The target was the 3-hydroxyacyl-ACP dehydratase of Tumebacillus.

Target sequence: MDVKSILPHRAPFLFVAEVVEILPMERAEAISNLPSEAVQDNTVPLWYAAEFLAQTGALAVLAGRPGGERTLMTGIEGMRLLTEVPADRPLRAEVTVLGEKRGMGKRRGQVWQGATLVAEGVIWYARTWS

Starting minibinder sequence: DDDDDRDRAARAIAAALAGDPVVARLLRRFLDVVDELRRAPPDGRREARRRARIRRKFILKALQLQGLIRKPGREGSLARRFPDLLRY

Computed backbone of the complex, before any changes:
């Protein structure tokens, strides 16, 4: 799977290092390796977790779509860290599409380190065309 | 120009979220990069200047995301000022 064929982000803005699974309009699962610019005090900040979930979720809603289609993040709800998140281990994102109407929708995201749920939130999006 | 508008937006986000230690640290890093770019000589440091511009953009994106997270509801309009950084 070539993430760069779906997402426009490039280093250091691309947080998805590996795709585990994409089920279009249902869910996506990915692994992140943290770029040095994002890590502060050897921990993962909440805004990084949010971006990682946004990129992972975009895979679910853009896979199989025309190449000019993009999405815009229009809102974030309930985004929180559940634990302190060390930056010395990879992160895994699981994103579930909750629904979409007229090109606007929301996705639930969870970030894991091993068996520990470390972050969660809901991201709203709207489809756009370049 | 876009750089001046982005600098102004970063300061506005930080002012709106005063007291958030994540925002305070991000603002200090942002301003340090702005000063680095202002002082950079025109030659011999082209790659370093390019990397500094990337760091500035990265920190601005971080501030926008933190603003969207910390502002309730739709009142995160300052965080949406640069939608190209929220495009996927």
């Amino acid at each position: 799977m070539d993430v760069k064929s779906i997402l426009p982000h490039r280093a250091p803005f691309l947080f998805v290092a590996e795709v585990v699974e994409i089920l279009p309009m249902e869910r996506a699962e990915a692994i992140s390796n943290l770029p040095s610019e994002a890590v502060q005090d050897n921990t993962v900040p909440l805004w990084y977790a949010a971006e990682f979930l946004a990129q992972t979720g975009a895979l679910a809603v853009l896979a199989g779509r025309p190449g000019g289609e993009r999405t815009l993040m229009t809102g974030i709800e309930g985004m929180r860290l559940l634990t302190e998140v060390p930056a010395d281990r990879p992160l895994r994102a699981e994103v579930t599409v909750l629904g979409e109407k007229r090109g606007m929708g929301k996705r639930r995201g969870q970030v894991w380190q091993g068996a520990t749920l470390v972050a969660e939130g809901v991201i709203w999006y709207a489809r756009t065309w370049s | 120009d876009d750089d001046d508008d982005r600098d102004r937006a970063a300061r506005a986000i930080a002012a709106a979220l005063a007291g958030d230690p994540v925002v305070a640290r991000l603002l200090r890093r942002f301003l340090d990069v702005v000063d680095e770019l202002r002082r950079a000589p025109p030659d011999g440091r082209r790659e370093a200047r390019r990397r500094a511009r990337i760091r500035r953009k990265f920190i601005l994106k971080a501030l926008q995301l933190q603003g969207l997270i910390r502002k309730p509801g739709r009142e995160g309009s300052l965080a949406r000022r640069f939608p190209d950084l929220l495009r996927y």

All structures and binding outcomes described here were computational predictions, and none was tested by experiment.

## Mutant A62S

Benchmarked against the starting design, which served as the first template, A62S ranked far lower for predicted binding. Ala62, in the binder's third helix, had rested against target Trp47, and the serine mutant could not be placed reliably on the target. A hydroxyl pressed against this aromatic ring may have lost water without finding a hydrogen-bonding partner.

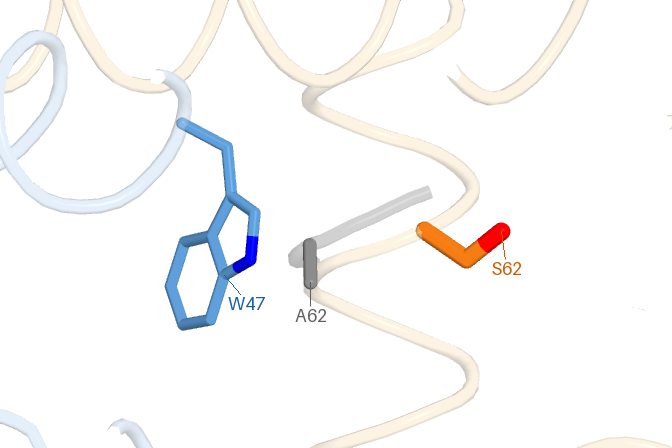
A62S is overlaid on the template's pose beside Trp47, with the old side chain in gray, the new one in orange and the target in blue. Only one of the repeated predictions is pictured each time, with dashes for its possible hydrogen bonds; a bond that most other predictions lack is treated as absent in the text.

## Mutant R80D

R80D was expected to weaken binding. Neither arginine nor aspartate at this site in the binder's fourth helix made lasting contact with the target, so the contacts left the loss unexplained. The charge reversal may have acted on the binder's own fold.

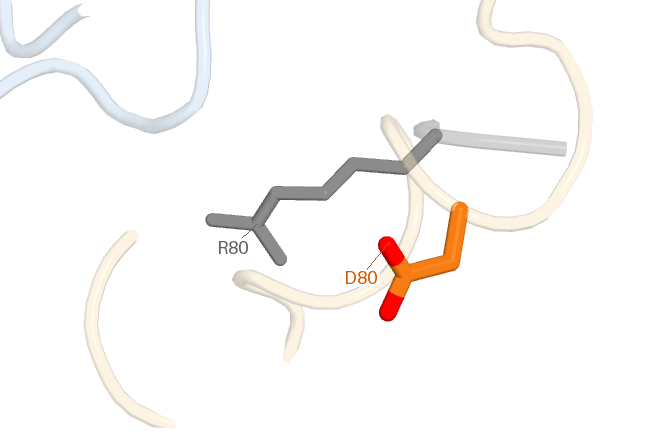
R80D is shown with the template overlaid on the mutant's pose and no target residue close enough to draw.

## Mutant P83I

Against the target, P83I made for a much worse predicted binder. Pro83, in the binder's C-terminal loop, had only grazed target Leu72, yet the mutant had no dependable binding mode. Because proline restricts the backbone, it may have helped position the downstream residues that met the target.

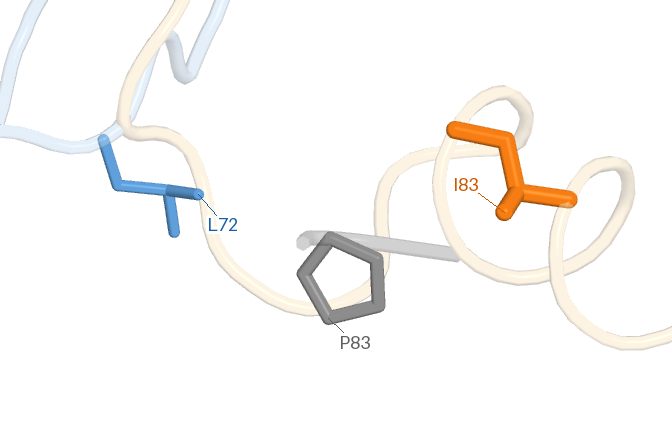
P83I is overlaid on the template's pose near target Leu72.

## Mutant R25M

R25M pushed predicted binding downward. Arg25, in the binder's second helix, had lain against target Gln40 and formed a salt bridge with Asp41. Methionine, long but uncharged, lost the bridge and only brushed Gln40. A new contact between binder Leu68 and target Met73 apparently did not compensate.

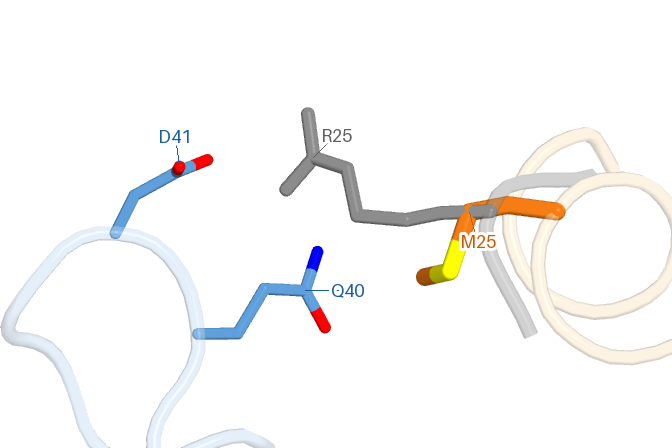
R25M is shown with target Gln40 and Asp41.

## Mutant A79V

Under A79V, predicted binding was better, and this mutant became the template. Neither alanine nor valine at this position in the binder's fourth helix engaged the target consistently. The larger side chain may have steadied the binder's own packing, although the contacts offered no explanation.

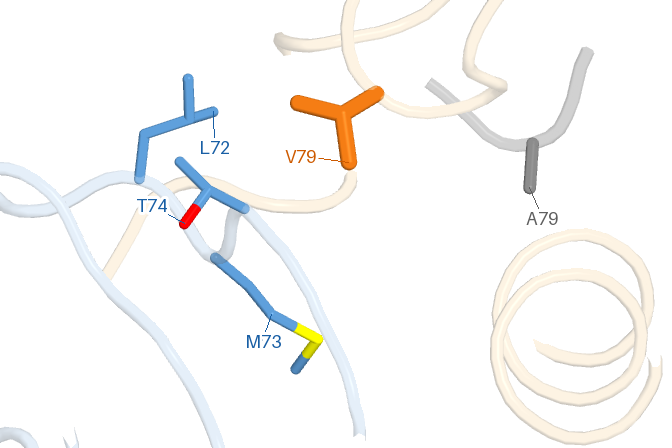
A79V is shown near target Leu72, Met73 and Thr74, with the earlier binder overlaid on the mutant's pose.

## Mutant K57A

Once K57A was introduced, the modelled interaction persisted essentially unaltered, and the substitution was not kept. Lys57, in the binder's third helix, had leaned on target Phe13, which alanine scarcely reached. That contact therefore seemed to contribute little.

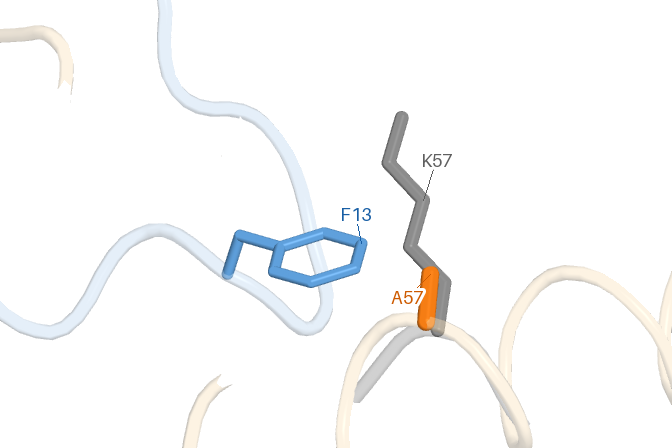
K57A is shown beside target Phe13.

## Mutant R87W

Compared with the template, R87W ranked lower for predicted binding. Arg87, in the binder's terminal loop, had made only glancing contacts with target His9, Thr71, Leu72 and Thr128, whereas tryptophan settled against Leu72. The added hydrophobic contact brought no net benefit, perhaps because a flexible, charged side chain better suited this partly polar site.

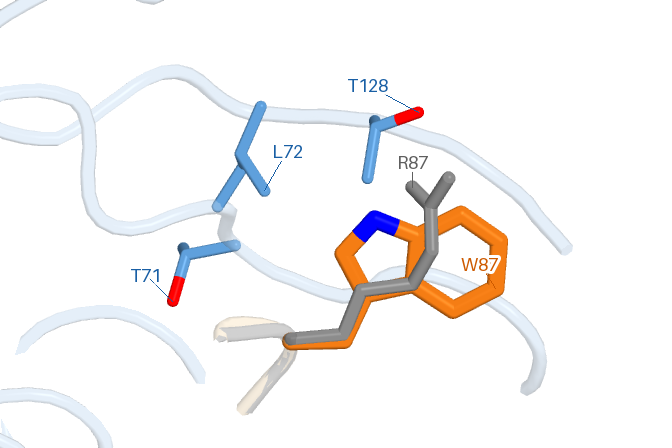
R87W is shown with target Thr71, Leu72 and Thr128.

## Mutant L26K

L26K was expected to weaken binding severely. Leu26, in the binder's second helix, had been in marginal contact with target Trp47, and no convincing complex emerged with lysine. So light a contact could hardly explain the loss; the new charge may instead have disturbed hydrophobic packing within the binder.

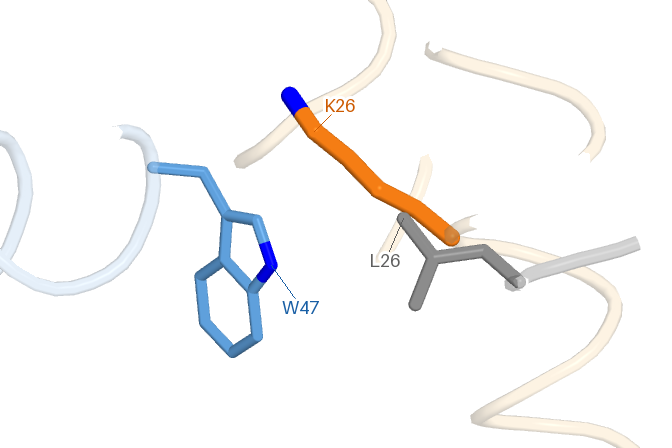
L26K is overlaid on the template's pose near target Trp47.

## Mutant R6E

R6E made for a better predicted binder and was carried forward with A79V in the new template. Position 6, in the binder's first helix, stayed clear of the interface with either residue, so the contacts did not account for the gain. One possibility was helix stabilization, since negative charge is generally favorable near a helix's N-terminus.

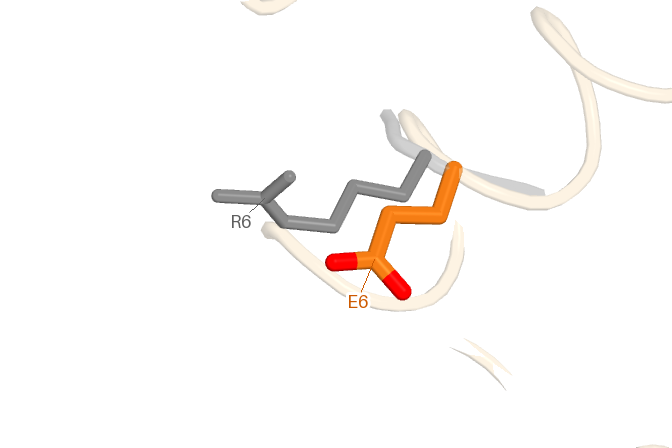
R6E is shown alone, as no target residue was close enough to draw.

## Mutant V22E

V22E moved predicted binding downward. Val22, in the binder's second helix, had skimmed target Gln40 and Trp47. Glutamate lay against Trp47 and hydrogen-bonded to it, but also brought its negative charge close to target Asp41, while binder Phe58 lost contact with target Glu37. Repulsion plausibly outweighed the new hydrogen bond.

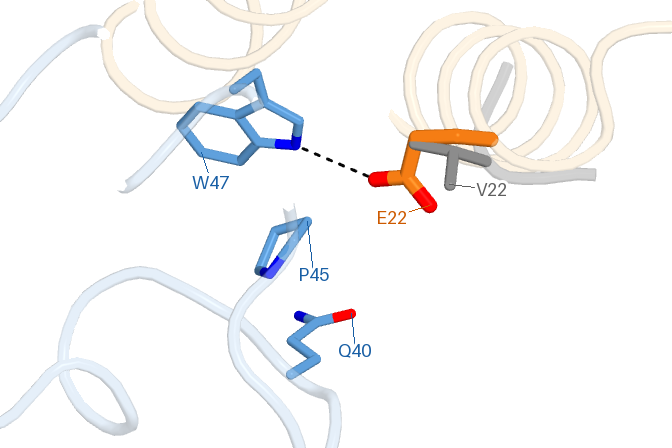
V22E is shown with target Gln40, Pro45 and Trp47.

## Mutant L65F

Under L65F, predicted binding was much worse. Leu65, in the binder's third helix, had fitted among target Trp47, Glu51 and Met73. Phenylalanine kept these neighbors and added Ala50, and binder Lys61 gained contact with Trp47. However, binder Arg25 lost its salt bridge to Asp41, and binder Ile69 parted from target Met79. The ring seemed too bulky for the site, shifting the binder at the expense of other interactions.

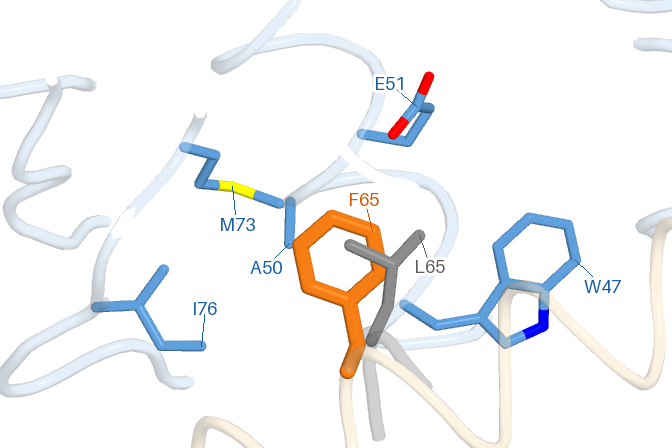
L65F is shown among target Trp47, Ala50, Glu51, Met73 and Ile76.

## Mutant L86F

Once L86F was introduced, the modelled interaction weakened. Leu86, in the binder's terminal loop, had both nestled against target Met73 and formed a backbone-to-backbone hydrogen bond with it. Phenylalanine preserved only the hydrogen bond, and the salt bridge from binder Arg25 to target Asp41 also disappeared. These losses apparently outweighed new contacts from binder Ile54, Lys61 and Leu68 to target Glu37, Trp47 and Met73, respectively.

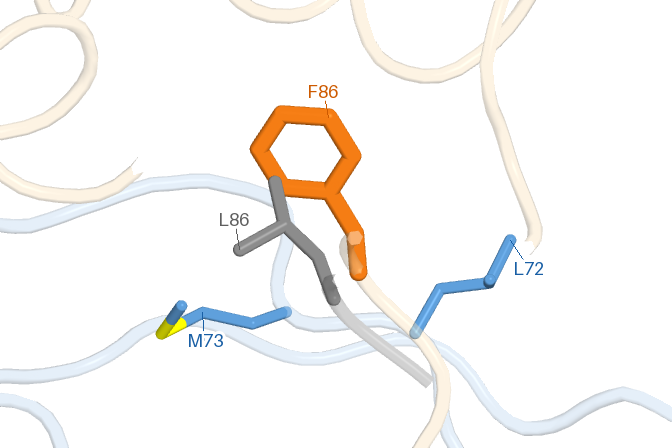
L86F is shown with target Leu72 and Met73.

## Mutant Y88W

Benchmarked against the template, Y88W ranked far lower for predicted binding. The binder's terminal Tyr88 had been enclosed by target His9, Glu51, Ala54, Gln55 and Met73, hydrogen-bonding to Glu51 and, backbone to backbone, to Thr71. With tryptophan, the binder's placement became uncertain. The larger ring system probably could not reproduce tyrosine's combination of fit and hydrogen bonding.

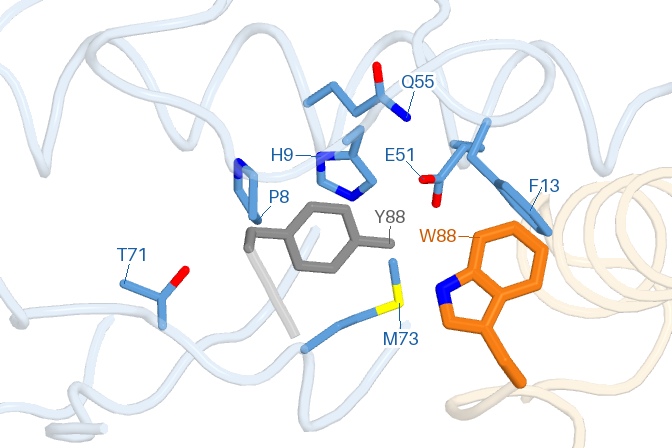
Y88W is overlaid on the template's pose among target residues including His9, Glu51, Gln55, Thr71 and Met73.

## Mutant L86R

L86R was expected to weaken binding substantially. Arginine lay against target Leu72 and hydrogen-bonded to the backbone of Met73, but gave up leucine's packing with Met73 and the pairing of the two backbones. Binder Lys61 turned to target Phe13, losing its contact and salt bridge with Glu51, while binder Ile69 gained target Ala50. As with phenylalanine, the decline may have reflected the loss of both Met73 packing and a salt bridge elsewhere.

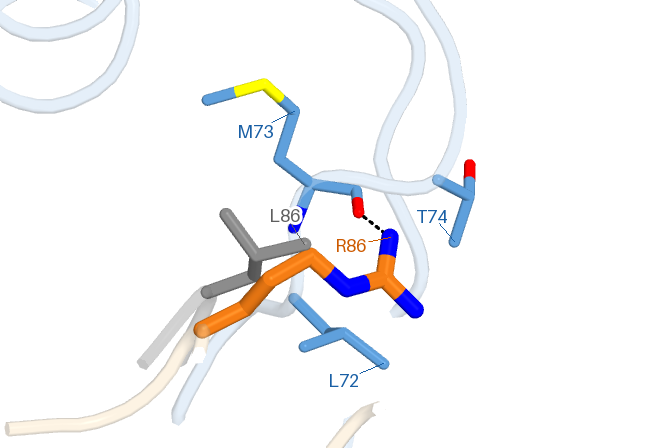
L86R is shown with target Leu72, Met73 and Thr74.

## Mutant I69V

I69V made for a binder of about the same predicted strength and was not adopted. Ile69, in the binder's third helix, had occupied a hydrophobic patch formed by target Leu46, Trp47, Ile76 and Met79. The shorter valine lost only Trp47. Elsewhere, binder Val22 met target Pro45, and hydrogen bonds linked the backbone of binder Pro21 to target Gln40 and binder Gln66 to the Trp47 backbone, possibly offsetting the loss.

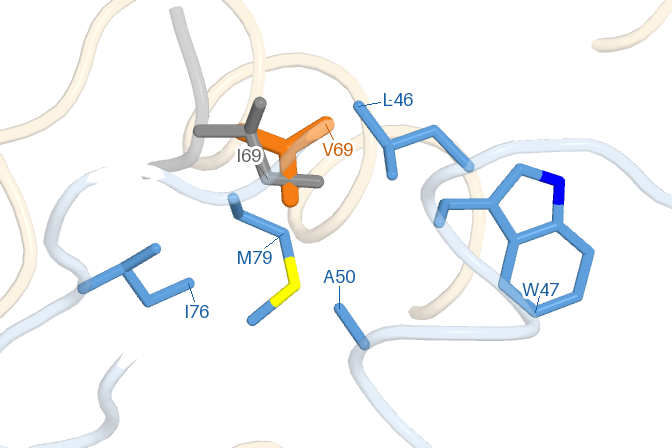
I69V is shown among target Leu46, Trp47, Ala50, Ile76 and Met79.

## Mutant L86Y

L86Y moved predicted binding in neither direction to any real extent, and the template stood. Unlike phenylalanine and arginine, tyrosine kept both the packing and the backbone pairing with target Met73. Binder Glu75 gained contact with target Gly75 and a hydrogen bond to the Ile76 backbone, and binder Arg87 met target Leu72. Binder Lys61 lost its packing with target Glu51, but no salt bridge was broken. Preserving these interactions with Met73 and the bridges thus appeared to matter more than side-chain size.

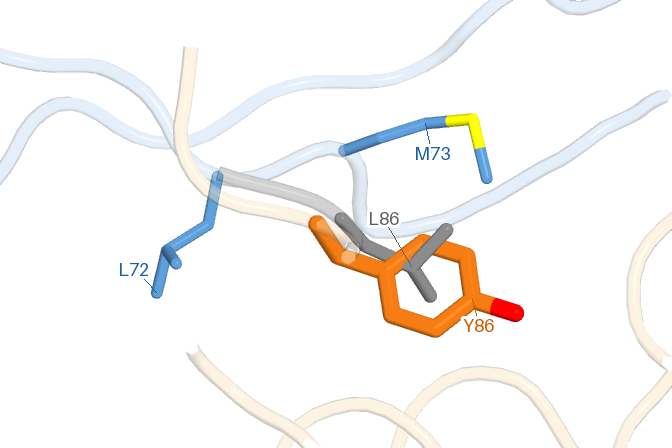
L86Y is shown with target Leu72 and Met73.

## Mutant R29K

Under R29K, predicted binding was essentially unaffected, and arginine was retained. Arg29, in the binder's second helix, had hydrogen-bonded to the backbone of target Glu37, whereas lysine merely grazed Val39. The bond seemed dispensable, at least while the positive charge remained.

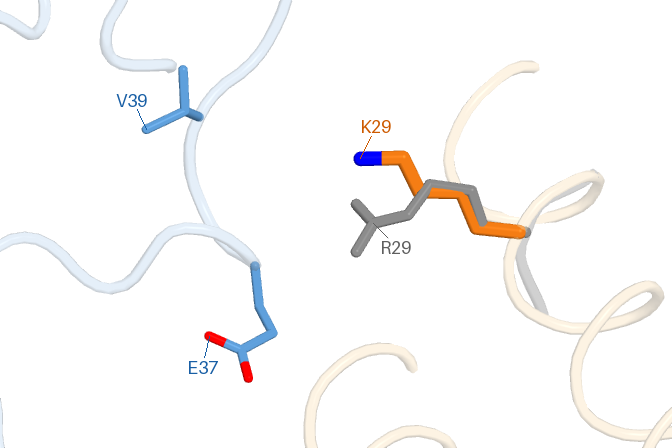
R29K is shown with target Glu37 and Val39.

## Mutant Y88V

Once Y88V was introduced, the modelled interaction weakened sharply. No trustworthy pose was obtained. Valine lacked both the ring that had filled the site between target His9 and Met73 and the hydroxyl that could bond to Glu51. Together with Y88W, this suggested that the site depended on tyrosine's particular shape and polarity.

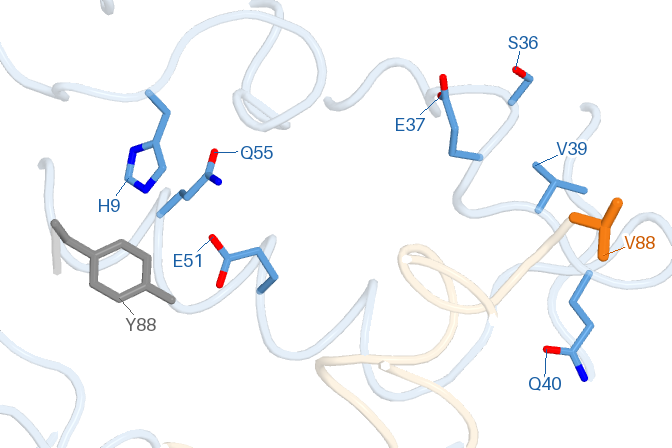
Y88V is overlaid on the template's pose, with target residues including His9, Glu51 and Gln55.

## Mutant F58R

Relative to the template, F58R ranked far lower for predicted binding. Phe58, in the binder's third helix, had been seated among target Pro12, Phe13, Phe15, Glu37, Ala38 and Trp47, and the arginine mutant could not be positioned with any certainty. Despite the nearby Glu37, this largely nonpolar pocket probably could not accommodate a buried charge.

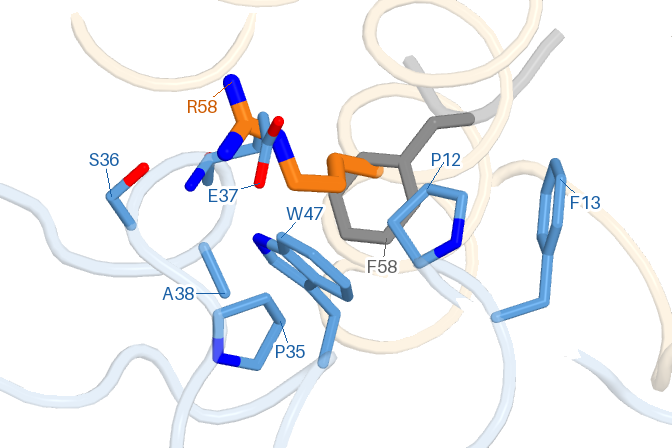
F58R is overlaid on the template's pose among target residues including Pro12, Phe13, Glu37, Ala38 and Trp47.

## The resulting design and the target's preferences

The best design combined R6E with A79V and ranked above the starting minibinder for predicted binding. Its interface was modelled with confidence and kept the original contacts, with an added hydrogen bond from binder Arg87 to target Thr128.

Final sequence: DDDDDEDRAARAIAAALAGDPVVARLLRRFLDVVDELRRAPPDGRREARRRARIRRKFILKALQLQGLIRKPGREGSLVRRFPDLLRY

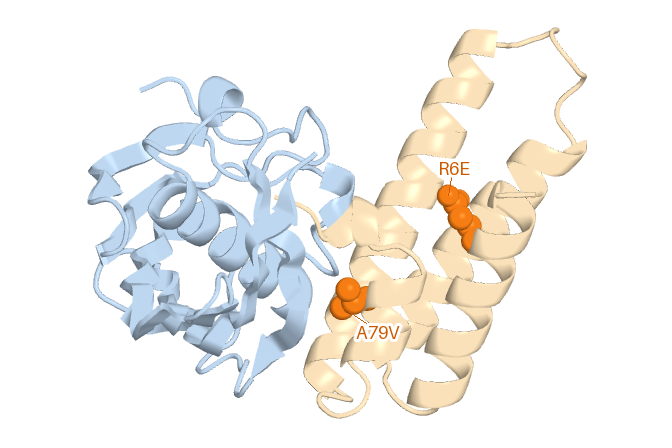
The final complex is shown with the target in pale blue, the binder in pale orange and the side chains of Glu6 and Val79 as orange spheres.

The predictions favored a closely fitted, nonpolar face on the binder's third helix: aromatic Phe58 in the pocket beside target Phe13 and Phe15, small Ala62 against Trp47, Leu65 between Trp47 and Met73, and isoleucine or valine at position 69 on the Leu46 patch. In the terminal loop they favored Tyr88 bonded to target Glu51 and Thr71, leucine or tyrosine at position 86 against Met73, and retention of Pro83 and Arg87. Salt bridges from binder Arg25 to target Asp41 and from binder Lys61 to target Glu51 also appeared worth preserving, whereas positions 29 and 57 tolerated the substitutions tried.

The predictions disfavored a hydroxyl at binder position 62, positive charge at 26 or 58, an aromatic ring at 65, and acidic residues at 80 or at 22, close to target Asp41. Added bulk at the interface brought no predicted gain. Both improvements came from positions without lasting target contact, so the favored approach was to preserve the binding face and refine the scaffold behind it.